Scientist: The target is the ribonuclease P protein component from Cytophagales: MGTFTEHSAEEQPLSYRFPKEERLRSKKLIEQLFREGSSFNSYPLRFVALQVPGSAELPVQVLVSVSKRSFKKAVDRNRIKRQMREAYRLHKHTLSKANPEGGTWCIGILYIGKEKSPFNVISKKLNLGLERLLTK

The starting nanobody is: EVQLVESGGGVVQPGGSLRLSCAASGFTISKYQTAWYRQAAGIERELIASISKGGTTNYVDSVKGRFTISRDNSENTMYLQMNSLRAEDTGLYYCARIGPFPLGKRYWGQGTLVTVSS

Predicted structure:
């Protein structure tokens, strides 16, 4: 106990967390997103997006996903999800530049690669995908 | 050229109804997410109702159950049926094409004014 300091107790102006409020969890919205959202690839990732009415306090809700079909072992899926969430946390403030106009962006980030990727690849392609969401 | 033209605004008493139309040209309305926004005096435009390219509708809580967004793909037109109107529904109503990318890209109409007053 005595050798660790509370560096995490130091407040930061910008949060690099992926809290519950930013997670897309509505089954209805998730189904709508994947059925009718606009999409593009940043291989090994695929991005889908849809805007719905919401509040300015919740401008973005995000889901990360890895298919059981592509990766049968839970340890592999959980490792990829952890990498994707870490990459998202590092780059998420890119999305704060989007103007929600009182709506909520629902964003899905899917791992579509057939094999595991190094973190630096996932992080690069996730950042490129987030930038493409904001530019052409 | 993408154009959206709203119509159907007017003066109505509280509890009354109006139907707004949004005629689209330069694109096929069913291939995009489209929406209604409103802007009351002195505040920013608010997204109140949307219809996805697949026809799924979503509403802000303040209009849910009173307003219905729909479209007629053969007329390339979107509608907003507004029932049980209240004074706070007064404002300029815009239709828009949303995106798809970049996020926040909108193509706007000129707006149609709705005044709810006795």
């Amino acid at each position: 106990m005595g050798t660790f300091t509370e560096h995490s107790a130091e407040e930061q102006p910008l949060s690099y967390r992926f809290p519950k409020e930013e997670r897309l969890r509505s089954k209805k919205l998730i189904e709508q997103l994947f059925r009718e959202g606009s999409s593009f690839n940043s291989y090994p990732l695929r991005f889908v997006a849809l805007q719905v009415p919401g509040s300015a306090e919740l401008p973005v809700q995000v889901l990360v996903s890895v298919s059981k079909r592509s990766f049968k072992k839970a340890v592999d899926r959980n490792r990829i999800k952890r990498q994707m969430r870490e990459a998202y946390r590092l780059h998420k403030h890119t999305l704060s530049k989007a103007n929600p106009e009182g709506g909520t962006w629902c964003i899905g980030i899917l791992y579509i690669g057939k094999e595991k990727s190094p973190f630096n690849v996932i992080s690069k392609k996730l950042n490129l995908g987030l930038e493409r969401l904001l530019t052409k | 050229e993408v154009q959206l033209v709203e119509s159907g605004g007017g003066v109505v008493q509280p509890g009354g109804s109006l139907r707004l139309s949004c005629a689209a040209s330069g694109f096929t309305i069913s291939k995009y997410q489209t929406a209604w926004y409103r802007q009351a005096a002195g505040i920013e435009r608010e997204l109140i109702a949307s219809i996805s390219k697949g026809g799924t509708t979503n509403y802000v809580d303040s209009v849910k159950g009173r307003f219905t967004i729909s479209r007629d793909n053969s007329e390339n037109t979107m509608y907003l049926q507004m029932n049980s109107l209240r004074a706070e529904d007064t404002g300029l109503y815009y239709c828009a094409r949303i995106g798809p990318f970049p996020l926040g890209k909108r193509y706007w109409g000129q707006g149609t004014l709705v005044t709810v007053s006795s």

Every structure and outcome here reflects a computational prediction of the interface, not a laboratory measurement.

Numbering each chain sequentially, what does Asn58Tyr do in the binder's CDR2? The asparagine hydrogen-bonds to target Gln32 and rests against Val52 and Pro53.

Colleague: Computed binding is about the same, so the starting design remains the parent. Tyrosine keeps only the contact with target Pro53, suggesting that the asparagine's hydrogen bond is dispensable.

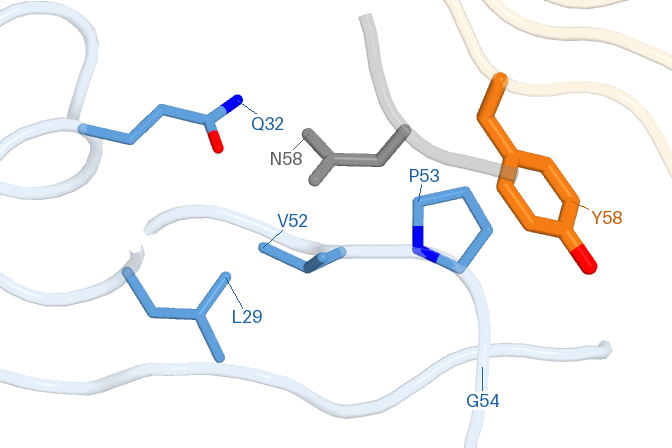
Asn58Tyr is shown with the old side chain gray, the new one orange, and target residues including Gln32 and Pro53 blue. Dashes in these pictures mark polar contacts in a single prediction; only those that persist from model to model count as bonds in the text.

Scientist: In CDR3, binder Leu103 touches target Trp105 and Leu133, and shares a backbone hydrogen bond with the latter. What about Leu103Tyr?

Colleague: It is predicted to strengthen binding, and this variant becomes the parent. Tyrosine lies against target Leu95, Ala98, Asn99, Pro100 and Leu134, and hydrogen-bonds to the Leu95 backbone. Binder Tyr37 also gains a bond to the backbone of target Glu101. A ring with a polar tip probably suits this mixture of nonpolar surface and exposed backbone.

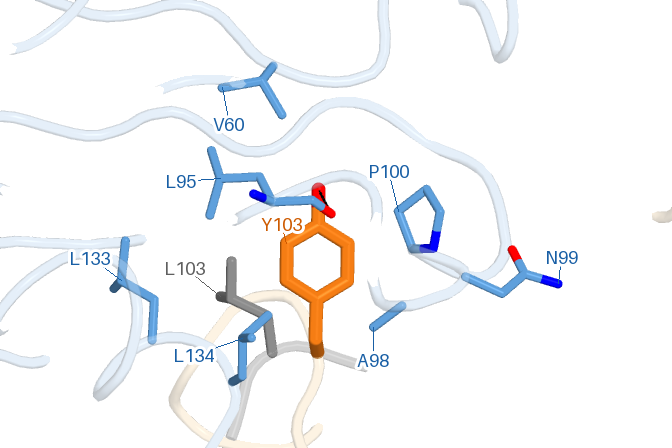
Leu103Tyr appears among target Leu95, Ala98, Asn99, Pro100 and Leu134.

Scientist: Next door, binder Pro102 sits against target Trp105 and Leu133, its backbone hydrogen-bonded to the tryptophan. How does Pro102Ser fare?

Colleague: It comes out far behind in the prediction, so proline stays. Serine only grazes target Trp105, Leu133 and Lys136. The likely cost is twofold: less nonpolar surface, and the loss of a ring that restricts the loop's shape.

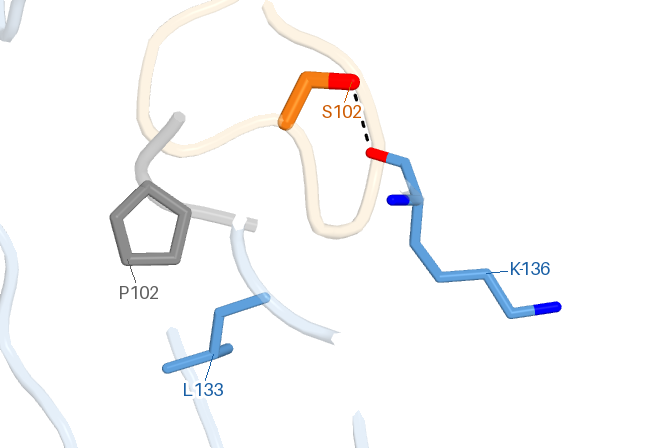
Pro102Ser is shown near target Leu133 and Lys136, with the old binder laid onto the new pose.

Scientist: Binder Gly99, also in CDR3, just brushes target Trp105. What happens with Gly99Tyr?

Colleague: Computed binding goes down, and the parent keeps glycine. The new ring reaches target Lys136, but binder Tyr103 loses its hold on target Leu95. A bulky side chain here may shift the rest of the loop.

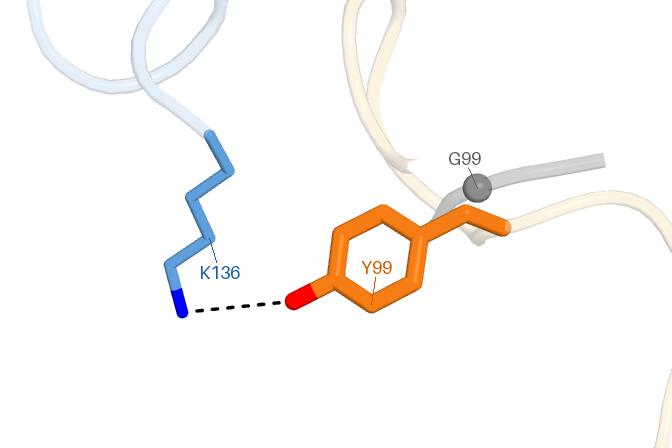
Gly99Tyr is drawn beside target Lys136.

Scientist: And Thr56Trp in CDR2? The threonine touches target Gln32 and hydrogen-bonds to Glu36.

Colleague: The prediction puts it level with the parent, so it is not carried forward. Tryptophan spreads over target Lys28, Glu31 and Gln32, while nearby binder residues gain hydrogen bonds to target Lys28 and Glu36. These added contacts may merely offset the loss of threonine's own bond.

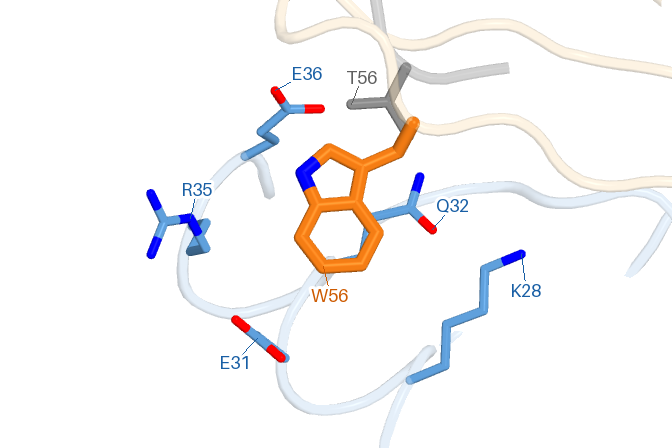
Thr56Trp appears with target Lys28, Glu31, Gln32 and Glu36.

Scientist: What does Pro102Arg do in CDR3, where the proline meets target Trp105 and Leu133?

Colleague: It is expected to reduce affinity sharply and is dropped. Arginine lies along target Thr135 and Lys136 instead, bonding to the latter's backbone. A long, charged side chain seems a poor substitute for a compact ring on that hydrophobic patch.

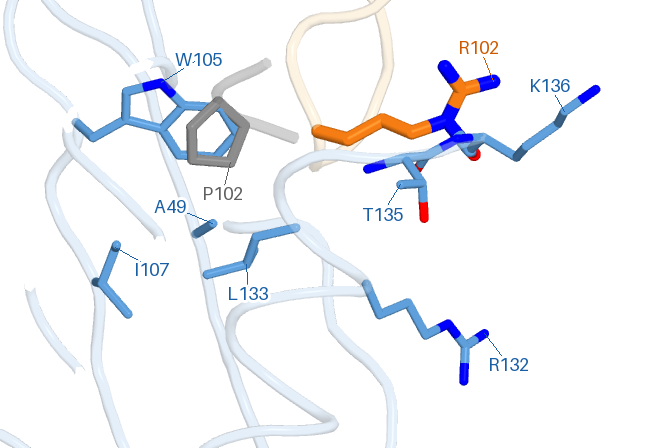
Pro102Arg is shown with target Trp105, Leu133, Thr135 and Lys136.

Scientist: Binder Pro100, in the same loop, makes a backbone hydrogen bond to target Ser38. How about Pro100Ile?

Colleague: This variant scores below the parent, so Pro100 remains. The bond to target Ser38 survives, but binder Tyr103 loses its bond to target Leu95 and its contact with Asn99. This proline may matter mainly for shaping CDR3.

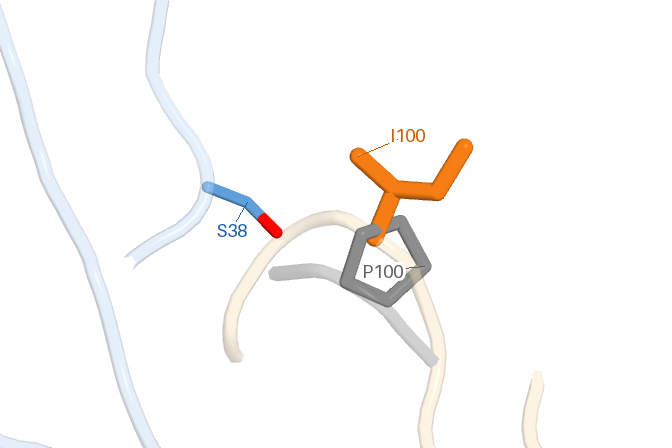
Pro100Ile is drawn next to target Ser38.

Scientist: Binder Gly104 in CDR3 makes only glancing contact with target Lys136. What comes of Gly104Trp?

Colleague: The replacement is predicted to weaken binding and is set aside. Tryptophan contacts target Ala98, Trp105, Leu133 and Leu134, with a backbone bond to Leu133. However, binder Ser50 and Val60 both let go of target Pro53, so accommodating the large ring may disturb the fit elsewhere.

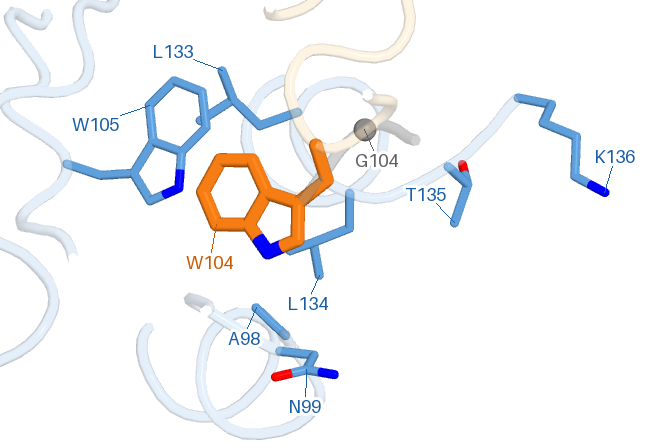
Gly104Trp appears among target Ala98, Trp105, Leu133 and Leu134.

Scientist: Farther along CDR3, binder Arg106 hydrogen-bonds to target Gln51 and the backbone of target Pro100, and leans on Glu101. What about Arg106Leu?

Colleague: Computed binding goes down steeply, and arginine is retained. The variant's placement is too uncertain for its contacts to be described. Leucine has neither the charge nor the side-chain hydrogen-bond donors of arginine, so it plausibly removes a polar anchor.

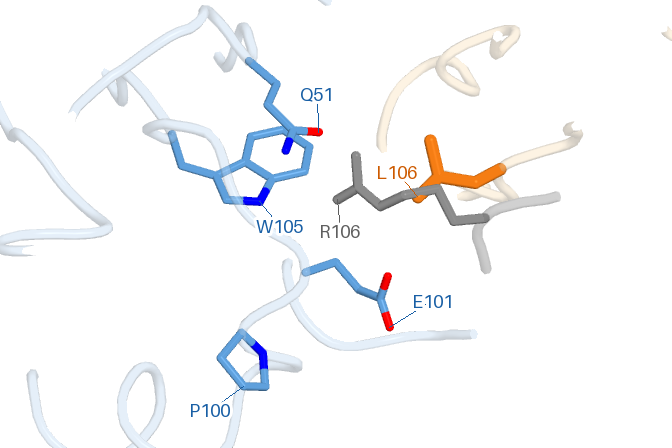
Arg106Leu is shown with target Gln51, Pro100, Glu101 and Trp105.

Scientist: How does Gly104Gln fare, at the CDR3 glycine that skims target Lys136?

Colleague: It comes out ahead in the prediction and becomes the parent. Glutamine itself finds no stable partner. Binder Tyr103 gains contact with target Lys136 but loses its bond to Leu95, and binder Tyr37 trades its bond to target Glu101 for simple contact. These changes do not explain the gain. Both bonds also vanish in several variants that score lower, so their loss alone is a poor guide.

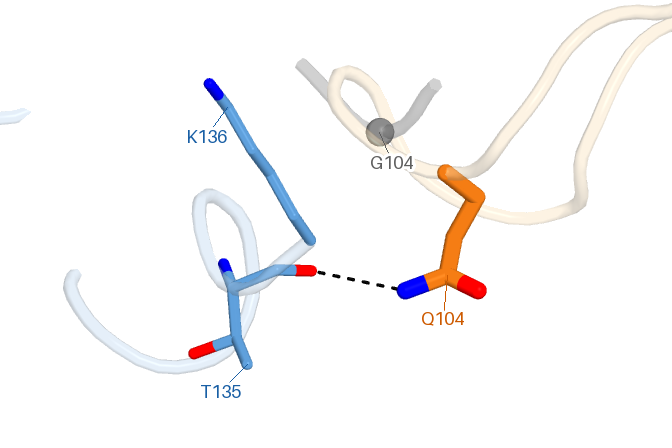
Gly104Gln is drawn near target Thr135 and Lys136.

Scientist: In CDR2, binder Ser52 hydrogen-bonds to target Glu36. What does Ser52Asn do?

Colleague: It is expected to enhance affinity, and the parent now carries it. Asparagine bonds to both target Gln32 and Glu36 and rests against the glutamate, which also gains bonds from the backbones of binder Gly54 and Gly55. The amide reaches farther than serine's hydroxyl and probably helps seat the loop on this target helix.

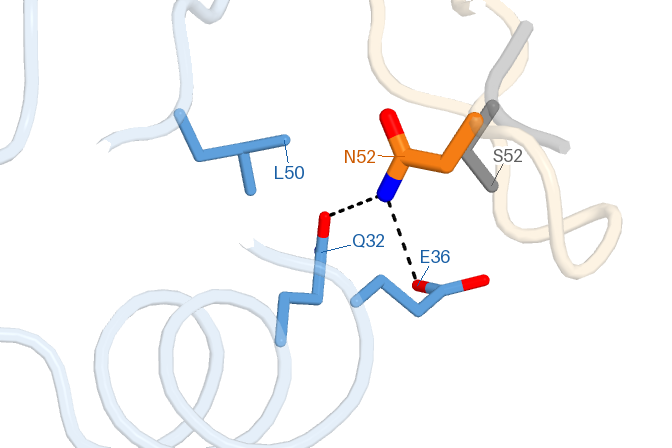
Ser52Asn appears with target Gln32, Glu36 and Leu50.

Scientist: In this parent, binder Pro102 nestles among target Ala98, Trp105, Leu133 and Leu134. What does Pro102Arg do in that setting?

Colleague: It scores below the parent and is not kept. Arginine ends up near target Arg132, and binder Tyr103 loses its backbone bond and contact with target Leu133. Repulsion between the positive charges may add to the cost of removing proline.

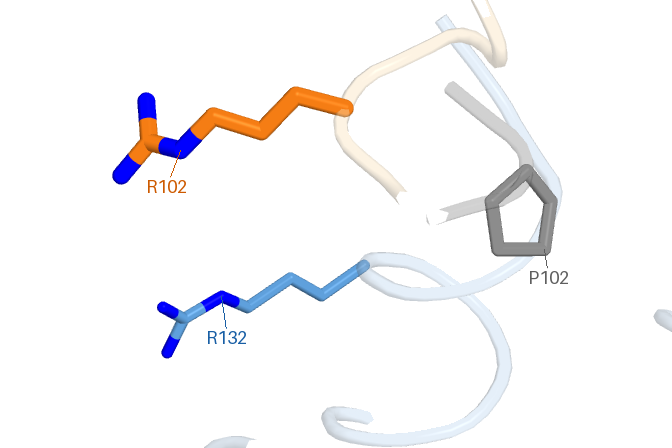
Pro102Arg is shown beside target Arg132, with the old binder superimposed on the new pose.

Scientist: Binder Phe101 in CDR3 lies across target Ser38, Ser39, Phe40, Ala49 and Leu133. And Phe101Tyr?

Colleague: The replacement is predicted to weaken binding, so phenylalanine stays. Tyrosine adds a hydrogen bond to the backbone of target Ser39 but loses contact with Ala49. The hydroxyl may displace the ring from a snug fit, at a cost the new bond does not repay.

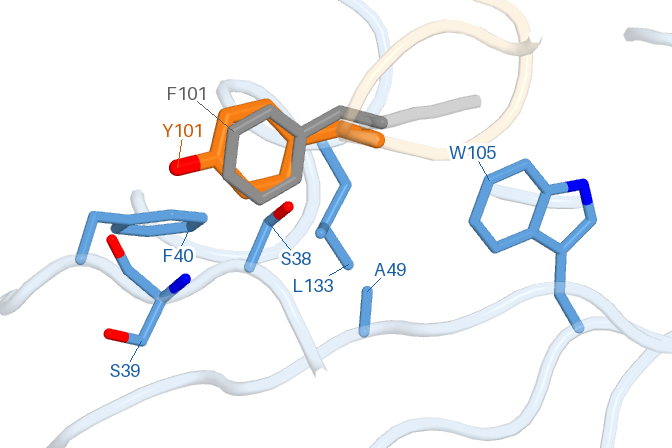
Phe101Tyr appears among target Ser38, Ser39, Phe40, Ala49 and Leu133.

Scientist: Binder Tyr103 now runs along target Leu133 through Lys136, sharing a backbone bond with Leu133. What happens with Tyr103Asn?

Colleague: Computed binding goes up, making this variant the parent. Asparagine hydrogen-bonds to the backbones of target Lys97, Asn99 and Leu134, and still touches Leu134. Binder Gln104 also gains a bond to the backbone of target Thr135. The small amide apparently bridges two stretches of target backbone, which may matter more here than aromatic bulk.

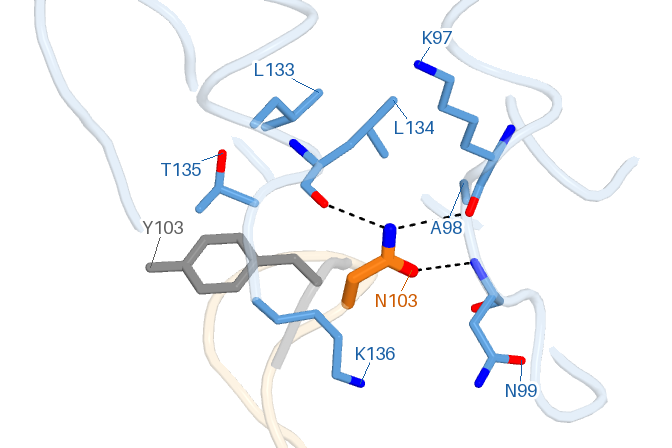
Tyr103Asn is drawn with target Lys97, Asn99, Leu134 and Thr135.

Scientist: With asparagine beside it, binder Pro102 still touches target Ala98, Trp105, Leu133 and Leu134. How does Pro102Arg fare here?

Colleague: It falls far behind in the prediction, and the parent is unchanged. Arginine makes only a backbone bond to target Arg132, while binder Asn103 loses its bonds to target Lys97 and Asn99. Proline probably both fills the hydrophobic patch and positions its neighbor.

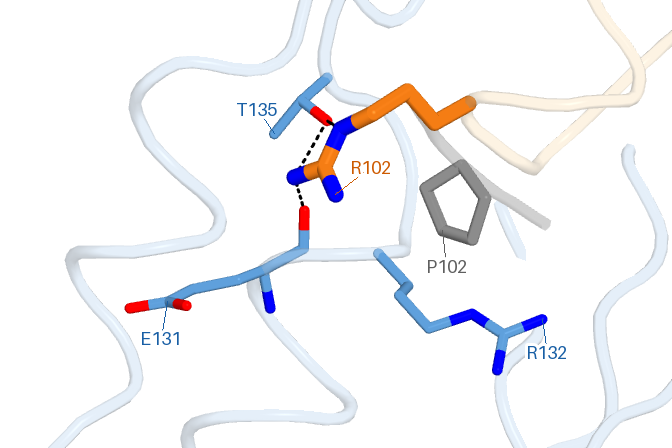
Pro102Arg appears near target Glu131, Arg132 and Thr135, with the old binder overlaid on the new pose.

Scientist: In CDR2, binder Asn58 bonds to target Gln32 and touches Pro53. What about Asn58Ser?

Colleague: Predicted binding hardly moves, so asparagine stays. Serine makes the same contacts. Together with the tyrosine variant, this suggests a position tolerant of different sizes.

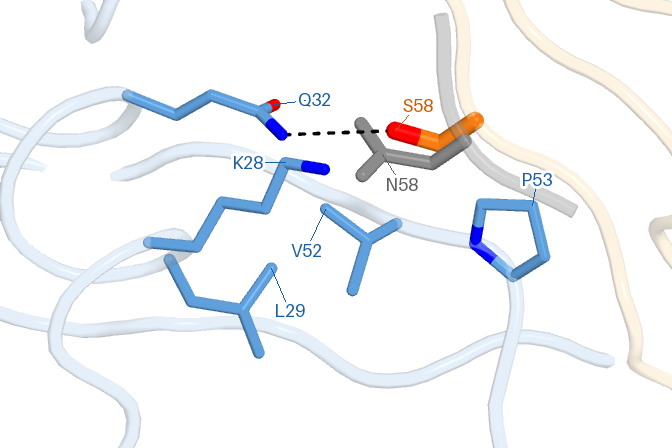
Asn58Ser is shown with target Gln32, Val52 and Pro53.

Scientist: Binder Gly54, in the same loop, bonds to target Glu36 through its backbone. What does Gly54Asn do?

Colleague: It scores about even with the parent and is not adopted. Asparagine touches and hydrogen-bonds to target Glu36, while binder Thr56 loses its bond to target Arg35. The changes may simply cancel.

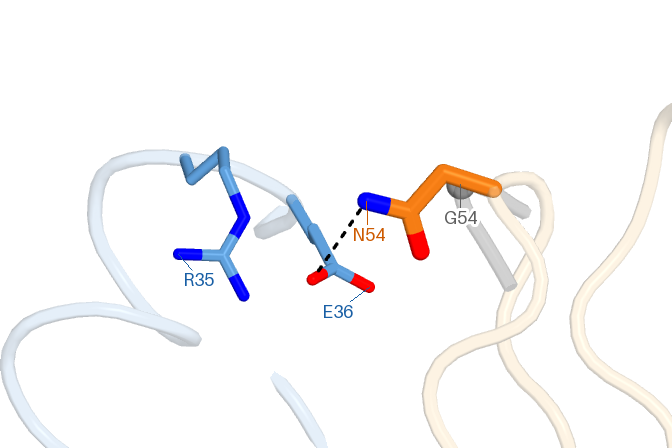
Gly54Asn is drawn beside target Arg35 and Glu36.

Scientist: Which design is best overall?

Colleague: The one carrying Ser52Asn, Gly104Gln and Leu103Asn, the last reached by way of tyrosine. It comes out far ahead of the starting design in the prediction, with a confidently modelled interface.

Its sequence is: EVQLVESGGGVVQPGGSLRLSCAASGFTISKYQTAWYRQAAGIERELIASINKGGTTNYVDSVKGRFTISRDNSENTMYLQMNSLRAEDTGLYYCARIGPFPNQKRYWGQGTLVTVSS

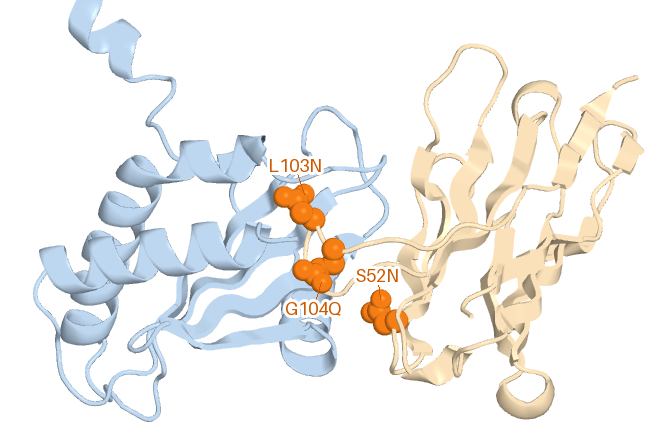
The final complex shows the target in pale blue and the binder in pale orange, with side chains that differ from the start as orange spheres.

Scientist: So what does this target want from a binder?

Colleague: The predictions favor a CDR3 with a nonpolar center and polar anchors. Binder Phe101 offers a plain aromatic ring to the target strands around Phe40 and Ala49, and binder Pro102 fits against target Trp105 and Leu133. Binder position 103 does best with a small amide that bonds to target backbone, position 104 prefers glutamine to glycine or tryptophan, and position 106 favors arginine facing target Gln51 and Glu101.

In CDR2, they favor hydrogen bonds to the target helix at Gln32 and Glu36, with asparagine preferred to serine at binder position 52. Binder positions 54, 56 and 58 tolerate the replacements tried. Binder Gln33 and Leu47 also contact the target around Gln51, but no variant tests them.

On the binder, the predictions argue against replacing Pro100 or especially Pro102, putting leucine at 106, adding a hydroxyl to Phe101, or placing large aromatics at 99 or 104. Extra contacts seem to help little when they disturb the fit of the surrounding interface.